# Side-chain replacements in a nanobody against an archaeal HxlR-type protein

A binder at this site had to cover exposed hydrophobic side chains while accommodating the acidic and basic groups around them. Burying a greasy surface is generally favorable, but stripping water from a charge is costly unless a partner takes its place. The target was an HTH hxlR-type domain-containing protein from a Thermoprotei archaeon, and the binder was a 125-residue nanobody. All structures here were predicted, and every judgement of binding was computed from them rather than measured.

Target sequence: MKREFWRALRVAEPFTASYIYEILLEISKGPKRFVDLKEACPNEKTRSKRLKELLRKQLIKAVVLEDPFNRPRIFYVLTEKGDRVLSALRKLREVCVEKG

Starting nanobody: QVQLVESGGGSVQAGGSLRLSCAASGSVQSIVWMGWFRQAPGKEREGVAALYVREGETYYADSVKGRFTVSLDNAKNTVYLQMNSLKPEDTALYYCAARTIYIRSSTDVIPEYYWGQGTQVTVSA

Co-folded model of the target and the binder:
């Protein structure tokens, strides 16, 4: 087993962890609140952990905006790096599920 | 950019009904919520109703709960405000608003407000 292969998998871990692709895909469709990501990642603890990882890796950004009733809301948006990672993950999924 | 076109204002007697419409066009994917504000002469603009466009969650000012309903037609990118049991104190200039978040560059995220021109609602005693 090659050491470089395992190191590459570890470096890629935030990008290949469960629900990362689904969360990035939804955010790519437009700004999302935490609750808007329920179908992509139903478990709230997992969803929170994944969003923190995505923020730390600068794949998404958080924007705080007040609504018409002065309630602050957090919206997640995709960064350019996040879009490139999503594109790479999409190609990886296509290869992995391809028949033939 | 987002453009908002309002319609449906007018005059009505107390207890009557009106329906306001606001059609959004342009960069509608950047919209996070749409809603209605109102401003009576000499008063500050206040929020009336809001709708978060992704899951359809709605919110209302206490003064209009049970009388006003906000809804969205996603196919037309149009938000409606159904106003029932109107009172003289509902008299105001009503504005449609959209809140957006744009990504200008890989590091630049720009929130913006877009406003309609306003439509007058007048409720006679």
């Amino acid at each position: 087993m090659k050491r470089e292969f395992w190191r590459a998998l570890r470096v890629a871990e935030p990008f290949t962890a469960s629900y990362i692709y689904e969360i990035l895909l939804e955010i790519s469709k437009g700004p999302k609140r935490f609750v808007d990501l329920k179908e992509a990642c139903p478990n709230e603890k997992t969803r929170s952990k994944r969003l923190k990882e995505l923020l730390r890796k600068q794949l998404i950004k958080a924007v705080v905006l007040e609504d018409p009733f002065n309630r602050p809301r957090i919206f997640y948006v995709l960064t350019e790096k996040g879009d490139r990672v999503l594109s790479a993950l999409r190609k990886l999924r296509e290869v992995c599920v391809e028949k033939g | 950019q987002v453009q908002l076109v309002e319609s449906g204002g007018g005059s009505v007697q107390a207890g009557g009904s009106l329906r306001l419409s606001c059609a959004a066009s342009g960069s509608v994917q950047s919209i996070v919520w749409m809603g209605w504000f109102r401003q009576a002469p000499g008063k500050e603009r206040e929020g009336v109703a809001a709708l978060y466009v992704r899951e359809g969650e709605t919110y209302y000012a206490d003064s209009v709960k049970g009388r006003f309903t906000v809804s969205l037609d996603n196919a037309k990118n149009t938000v409606y405000l159904q106003m029932n049991s109107l009172k003289p104190e509902d008299t105001a200039l009503y504005y449609c608003a959209a809140r957006t978040i744009y990504i200008r560059s890989s590091t630049d995220v720009i929130p913006e407000y877009y406003w309609g021109q306003g439509t007058q609602v007048t409720v006679s005693a």

Numbering runs sequentially along each chain and follows no antibody scheme. In the starting model, the nanobody's CDR3 loop lay across target strands carrying Val63, Leu65 and Val77. CDR1 met the target's Pro31, Pro68 and Phe75, while CDR2 faced its charged Lys32, Arg33, Asp36 and Arg73. A script chose the replacements, and each variant was made from and compared with the current lead, initially the starting nanobody.

## Q29S and V109P

Predicted binding after Q29S and V109P was on par with that of the current lead, which stayed in place. In CDR1, Ser29 only grazed the target's Lys29, Gly30 and Pro31, as glutamine had. In CDR3, Pro109 kept valine's contacts with target Lys61, Val63 and Val77, suggesting that either compact nonpolar residue could serve. A new salt bridge from binder Asp108 to target Lys61 brought no evident net gain.

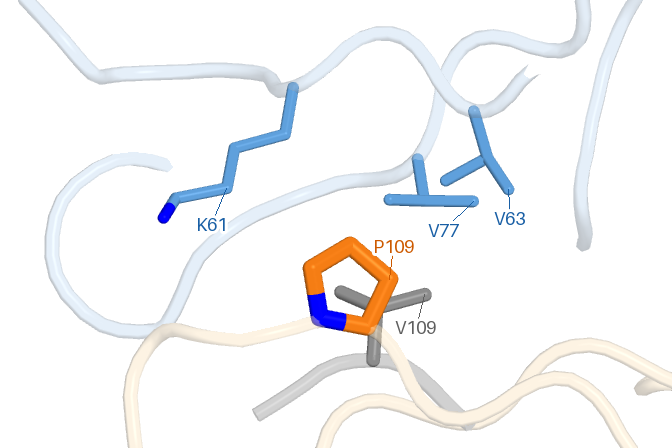
V109P beside target Lys61, Val63 and Val77, with the old side chain gray, the new one orange and the target's residues blue. Throughout, dashed lines are the polar contacts of just the one model drawn; the description keeps to bonds found in a majority of the models.

## S106V

With S106V, computed binding came out weaker than for the current lead. Ser106 in CDR3 had brushed the target's Thr79 and Glu80, whereas Val106 formed a backbone hydrogen bond with target Lys61. That added bond does not explain the decline.

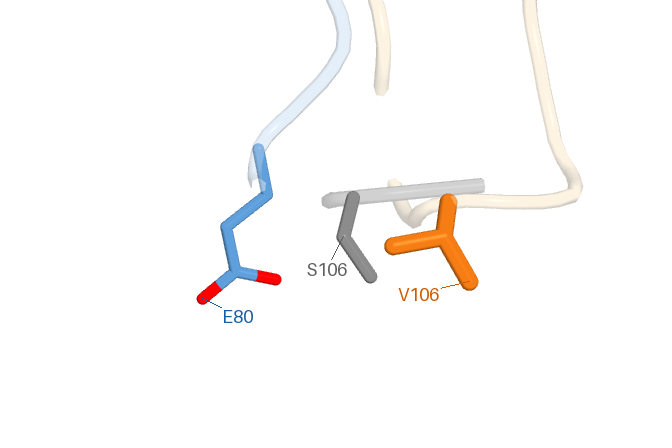
S106V with target Glu80.

## Y52K and R54Q

Predicted engagement of the target waned sharply with Y52K and R54Q. In CDR2, Tyr52 had rested against target Arg33, Arg73 and Phe75 and hydrogen-bonded to Asp67 and Arg73. Binder Arg54 had lain along target Lys32 and Asp36. The variant could not be placed reliably, so its contacts were unknown. Trading a ring for a flexible cation among arginines may have hurt, but the two replacements could not be separated.

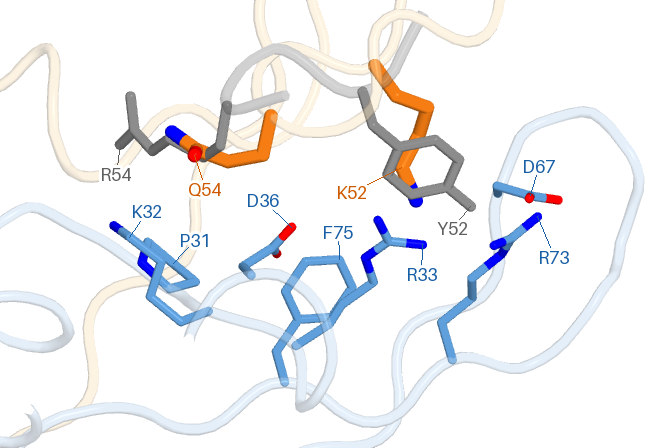
Y52K and R54Q with target Pro31, Lys32, Arg33, Asp36, Asp67, Arg73 and Phe75.

## R54F and R99Y

The variant with R54F and R99Y was judged a poorer binder in the prediction. Both arginines had touched the target, Arg54 at Lys32 and Asp36, and Arg99 of CDR3 at Leu65. Rigid rings may have fitted less easily than these flexible chains, although no dependable model of the complex emerged to show it.

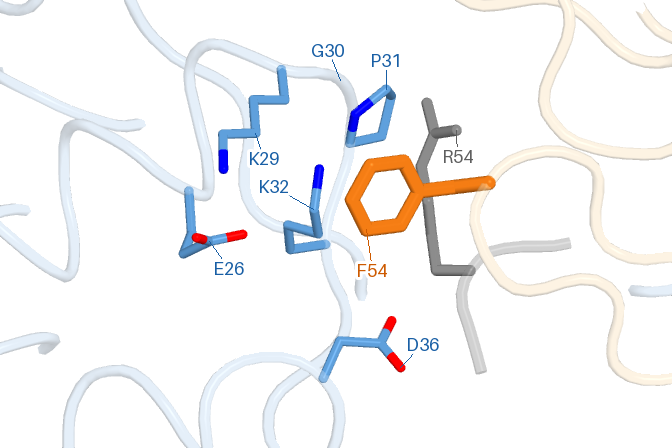
R54F with target Lys29, Gly30, Pro31, Lys32 and Asp36.

## V32I and Y113S

Binding after V32I and Y113S was predicted to be worse than that of the current lead. Val32 in CDR1 had nestled against target Pro31 and Phe75, while binder Tyr113 made no consistent contact. The variant's placement was uncertain. Isoleucine might have crowded the interface, or Tyr113 might have supported the nanobody's own CDR3.

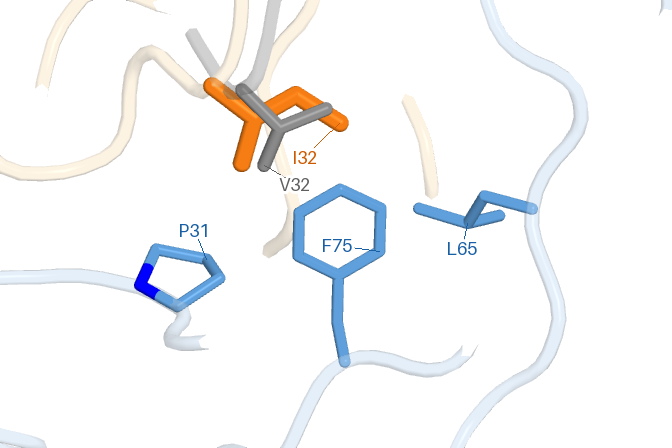
V32I with target Pro31, Leu65 and Phe75.

## I101F

With I101F, modelled binding came out weaker. Ile101 in CDR3 had sat amid the target's Pro31, Val63, Leu65, Phe75 and Val77, and with phenylalanine the binder found no trustworthy position. Both residues are hydrophobic, so shape was the likely problem: a broad ring may not fit where a branched chain did.

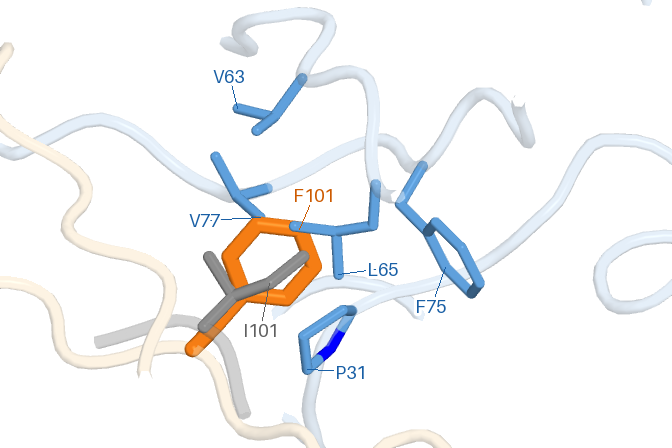
I101F with target Pro31, Val63, Leu65, Phe75 and Val77.

## Y52T

Computed engagement declined with Y52T. Threonine kept none of tyrosine's contacts with target Arg33, Asp67, Arg73 and Phe75, and binder Arg54 also came away from target Asp36. Threonine has a hydroxyl too, but it was apparently too short to reach this surface.

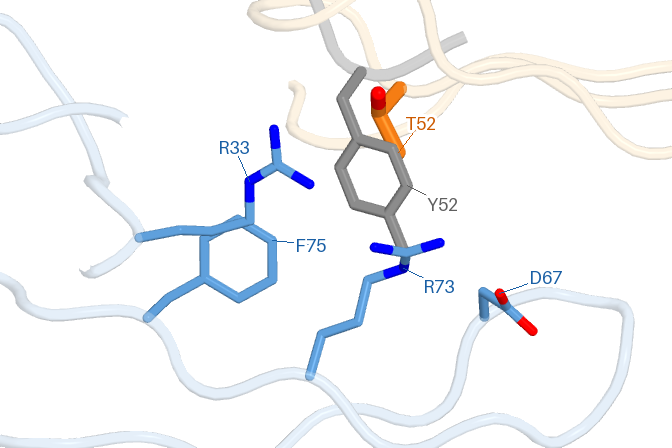
Y52T with target Arg33, Asp67, Arg73 and Phe75.

## S30L and Y52F

The prediction for S30L with Y52F was an equivalent binder, and the current lead was retained. Leu30 in CDR1 skimmed target Pro31, just as serine had. Phe52 gave up the hydrogen bonds but still lay against target Arg33, Arg73 and Phe75. Together with Y52T, this suggested that tyrosine's bulk and reach mattered more than its hydroxyl.

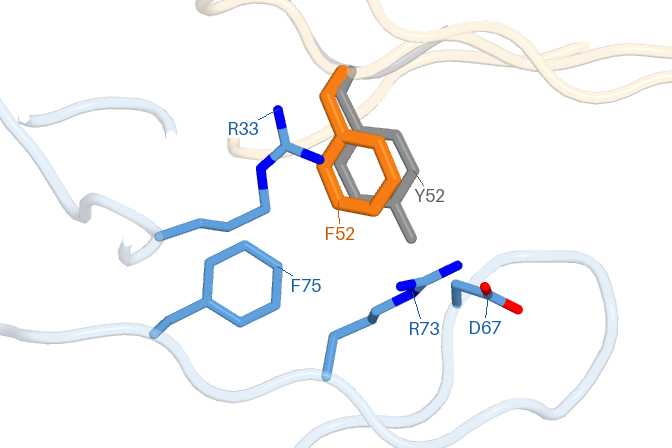
Y52F with target Arg33, Asp67, Arg73 and Phe75.

## Y59N

Expected binding after Y59N matched that of the current lead, so the replacement was not kept. Tyr59 in CDR2 had leaned on target Phe69, Arg71 and Arg73. Asparagine lost the packing against the arginines but preserved the Phe69 contact and a hydrogen bond to Arg73, which seemed to suffice.

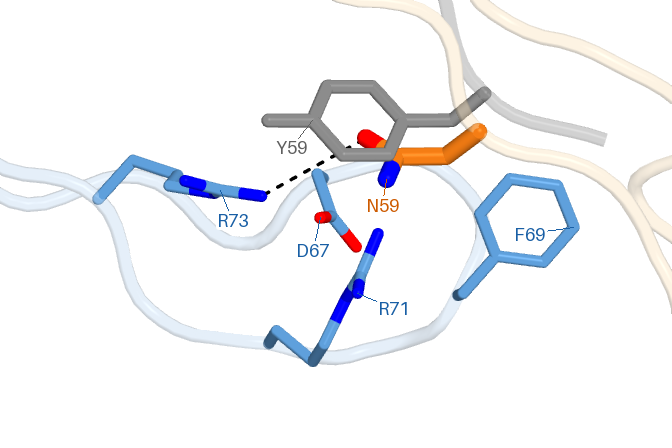
Y59N with target Asp67, Phe69, Arg71 and Arg73.

## W33Y

With W33Y, predicted binding came out far stronger, and this variant became the current lead. Tryptophan in CDR1 had covered target Asp67 and Pro68, and tyrosine touched Phe75 as well.

The neighbors also shifted. Binder Arg54 gained a hydrogen bond to the backbone of target Pro31. Binder Tyr59 moved onto target Asp67 and Pro68, giving up Arg71 and its hydrogen bond to Arg73, and framework Phe37 left target Pro68. The smaller ring probably let the surfaces settle into a better fit.

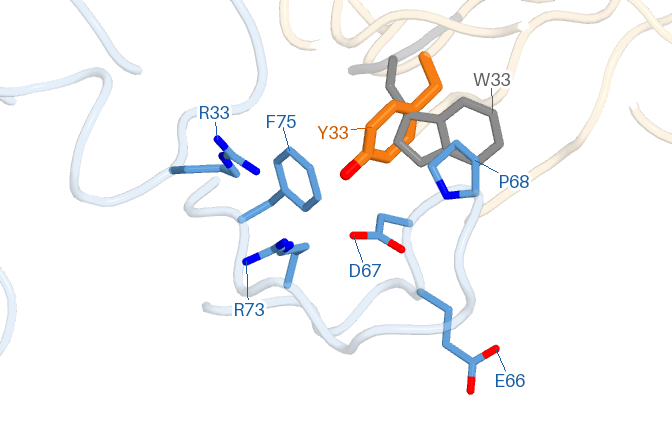
W33Y with target Arg33, Glu66, Asp67, Pro68, Arg73 and Phe75.

## R54G and R99L

Modelled engagement fell steeply with R54G and R99L. Gly54 lost the contacts with target Lys32 and Asp36 and the hydrogen bond to Pro31, while Leu99 scarcely reached target Leu65. Arginine's long hydrocarbon stem can serve as a packing surface, and losing it at either position could have contributed.

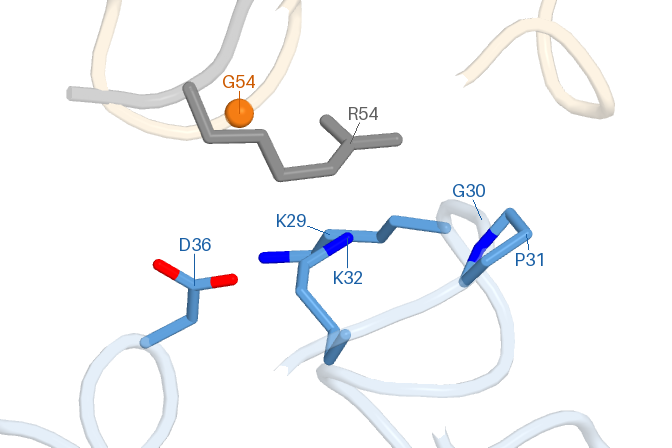
R54G with target Lys29, Gly30, Pro31, Lys32 and Asp36.

## A50E and Y59T

A50E with Y59T gave a severely impaired binder by prediction. Like alanine, Glu50 in CDR2 touched target Pro68, but it brought a negative charge near Asp67. Thr59 kept only target Phe69, losing Asp67 and Pro68. Binder Tyr33 also lost target Pro68, and binder Arg54 its backbone hydrogen bond. Repulsion and thinner coverage of this loop were both plausible causes.

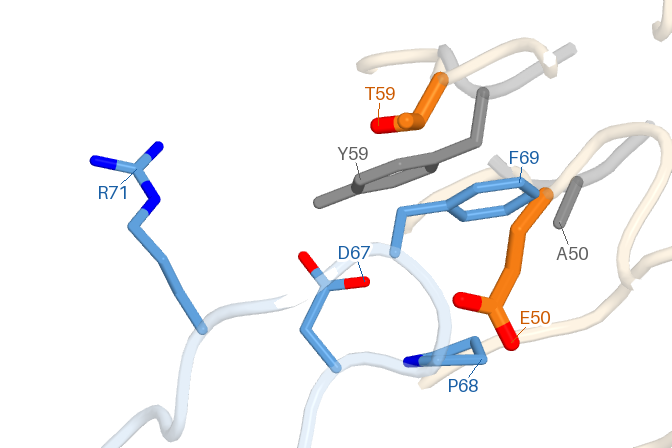
A50E and Y59T with target Asp67, Pro68, Phe69 and Arg71.

## Y52R and Y59K

Computed binding after Y52R and Y59K was level with that of the current lead, which was kept. In that lead, Tyr52 touched target Arg33, Asp36 and Phe75, with its hydrogen bond now going to Asp36. Arg52 still reached Phe75, formed a salt bridge with Asp36 and bonded to the Pro31 backbone, though it approached the like-charged Arg33.

Lys59 held target Phe69 but sat near the positive Arg71 and Arg73. Binder Val32 and Tyr33 gained target Leu65, while binder Arg54 lost its hold on target Pro31 and Asp36. Gains and losses may have cancelled.

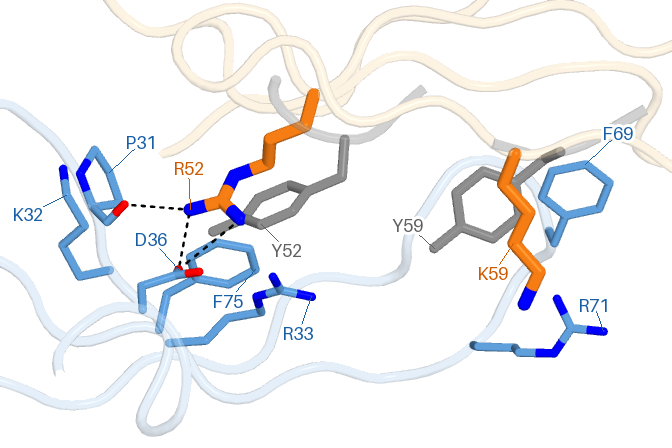
Y52R and Y59K with target Pro31, Lys32, Arg33, Asp36, Phe69, Arg71 and Phe75.

## I103L and P111K

With I103L and P111K in CDR3, predicted binding came out stronger, and both were carried into the current lead. Leu103 kept target Val77 and exchanged Leu78 for Thr79. Pro111 had touched only target Leu65, whereas lysine stretched over Val63 too and hydrogen-bonded to the Val64 backbone. Binder Tyr33 gained target Leu65, and binder Val109 lost target Val77.

A long chain with a polar tip plausibly suited a strand offering both greasy side chains and free backbone groups, but neither replacement was tested alone.

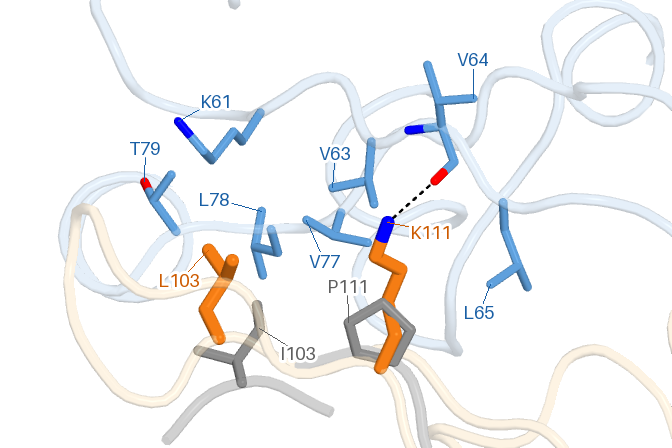
I103L and P111K with target Lys61, Val63, Val64, Leu65, Val77, Leu78 and Thr79.

## Y33R and E55L

Expected engagement weakened greatly with Y33R and E55L. Binder Arg33 bonded to the backbone of target Glu66 but abandoned tyrosine's contacts with Leu65, Asp67, Pro68 and Phe75. In CDR2, Leu55 removed a negative charge near target Asp36 and touched both it and Val35. Binder Tyr52 shifted from target Asp36 toward Asp67 and Arg73. Losing the ring at position 33 was a likely, though unisolated, cause.

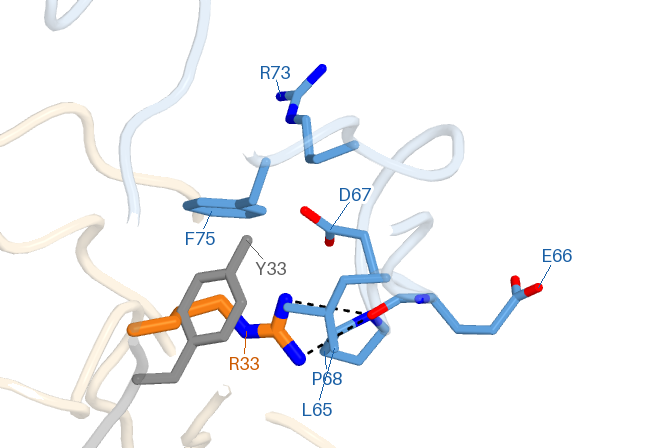
Y33R with target Leu65, Glu66, Asp67, Pro68, Arg73 and Phe75.

## Y59E

The computed verdict on Y59E was a much poorer binder. Glutamate kept target Phe69 and formed salt bridges with Arg71 and Arg73, but it lost tyrosine's packing against Asp67 and Pro68 and put a like charge beside Asp67. Asparagine and lysine had been tolerated here in other backgrounds, so the negative charge was the likelier culprit. Exposed salt bridges often repay little of the cost of displacing water.

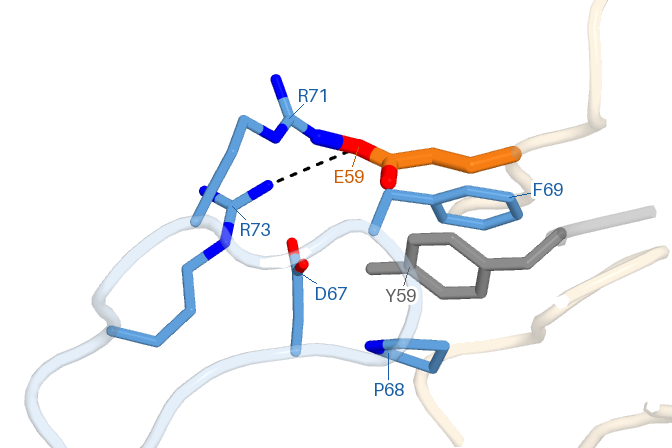
Y59E with target Asp67, Pro68, Phe69, Arg71 and Arg73.

## Y52N and K111T

Predicted binding after Y52N and K111T was far worse than that of the current lead. Asn52 only brushed target Arg33 and Asp36 and no longer reached Phe75. Thr111 retained target Leu65 but lost Val63 and the hydrogen bond to Val64. Both side chains had been shortened, and either loss of reach could have mattered.

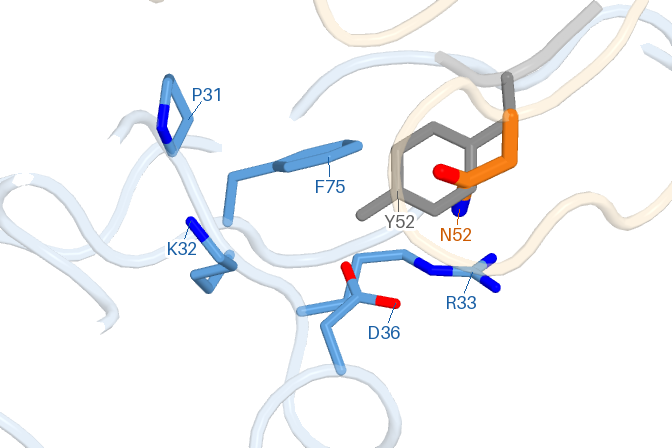
Y52N with target Pro31, Lys32, Arg33, Asp36 and Phe75.

## Y33V and Y59M

With Y33V and Y59M, modelled binding came out much weaker. Val33 touched only target Pro68, giving up Leu65, Asp67 and Phe75. Met59 kept target Asp67 and Phe69 and exchanged Pro68 for Arg71, while binder Tyr52 again moved its hydrogen bonding from target Asp36 to Asp67 and Arg73. The pattern recalled Y33R and suggested a need for a ring at position 33, although methionine may have shared the blame.

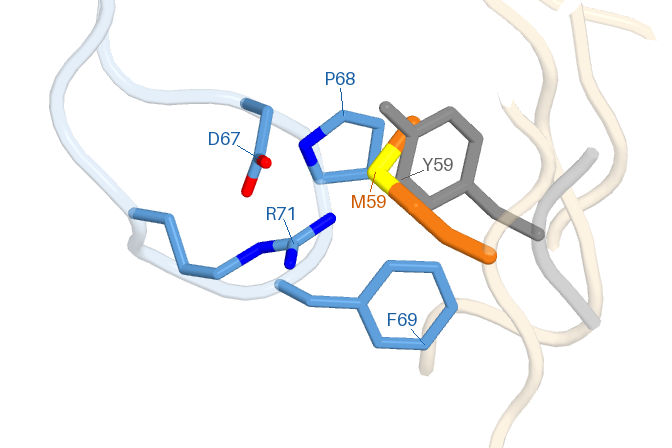
Y59M with target Asp67, Pro68, Phe69 and Arg71.

## R54V and E55D

Predicted engagement intensified with R54V and E55D, and this variant became the current lead. Val54 preserved arginine's contacts with target Lys32 and Asp36 without placing a positive charge beside Lys32. Asp55 remained near the like-charged target Asp36, as glutamate had, but gained a salt bridge with Arg33. Relieved repulsion, the new pairing or both could have accounted for the gain.

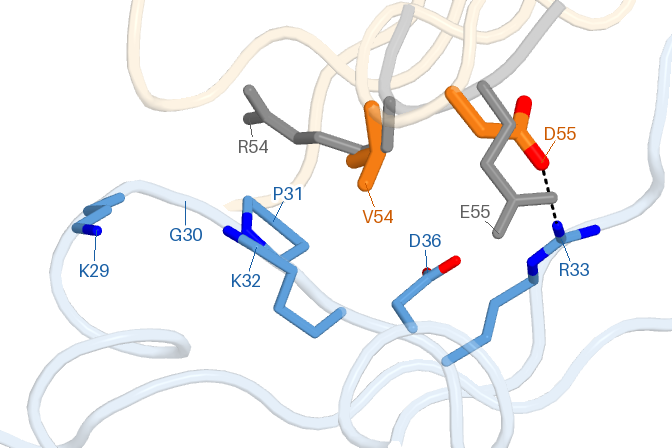
R54V and E55D with target Lys29, Gly30, Pro31, Lys32, Arg33 and Asp36.

## The resulting nanobody

The best design overall carried W33Y, R54V, E55D, I103L and P111K. Its interface was modelled with confidence, and its predicted binding was far better than that of the starting nanobody.

Final sequence: QVQLVESGGGSVQAGGSLRLSCAASGSVQSIVYMGWFRQAPGKEREGVAALYVVDGETYYADSVKGRFTVSLDNAKNTVYLQMNSLKPEDTALYYCAARTIYLRSSTDVIKEYYWGQGTQVTVSA

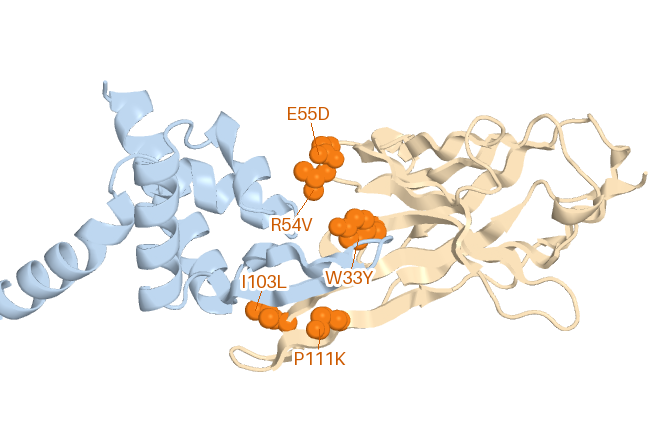
The whole final complex, with the target pale blue, the binder pale orange and side chains that differ from the start as orange spheres.

## What this target asked of a binder

The predictions favored close coverage of the target's Pro31, Val63, Leu65, Phe75 and Val77, with a branched aliphatic Ile101 at the center and binder Val32, Arg99, Leu103 and Val109 around it. They favored tyrosine at binder position 33, spanning target Leu65, Asp67, Pro68 and Phe75. Position 52 fared best with a large, flat-ended side chain that reached Phe75, whether tyrosine or, in paired replacements, phenylalanine or arginine.

With less certainty, because they arrived in pairs, the predictions favored Lys111 along the target's Val63 to Leu65 strand, compact Val54 beside target Lys32, and Asp55 joining binder Glu57 at target Arg33.

They disfavored phenylalanine at 101, valine at 106, short side chains at 52 and glutamate at 59. Variants with a nonaromatic residue at 33 or glutamate at 50 also fared poorly, though each carried a second replacement. New hydrogen bonds and salt bridges did not by themselves assure better predicted binding, particularly when they came at the expense of packing.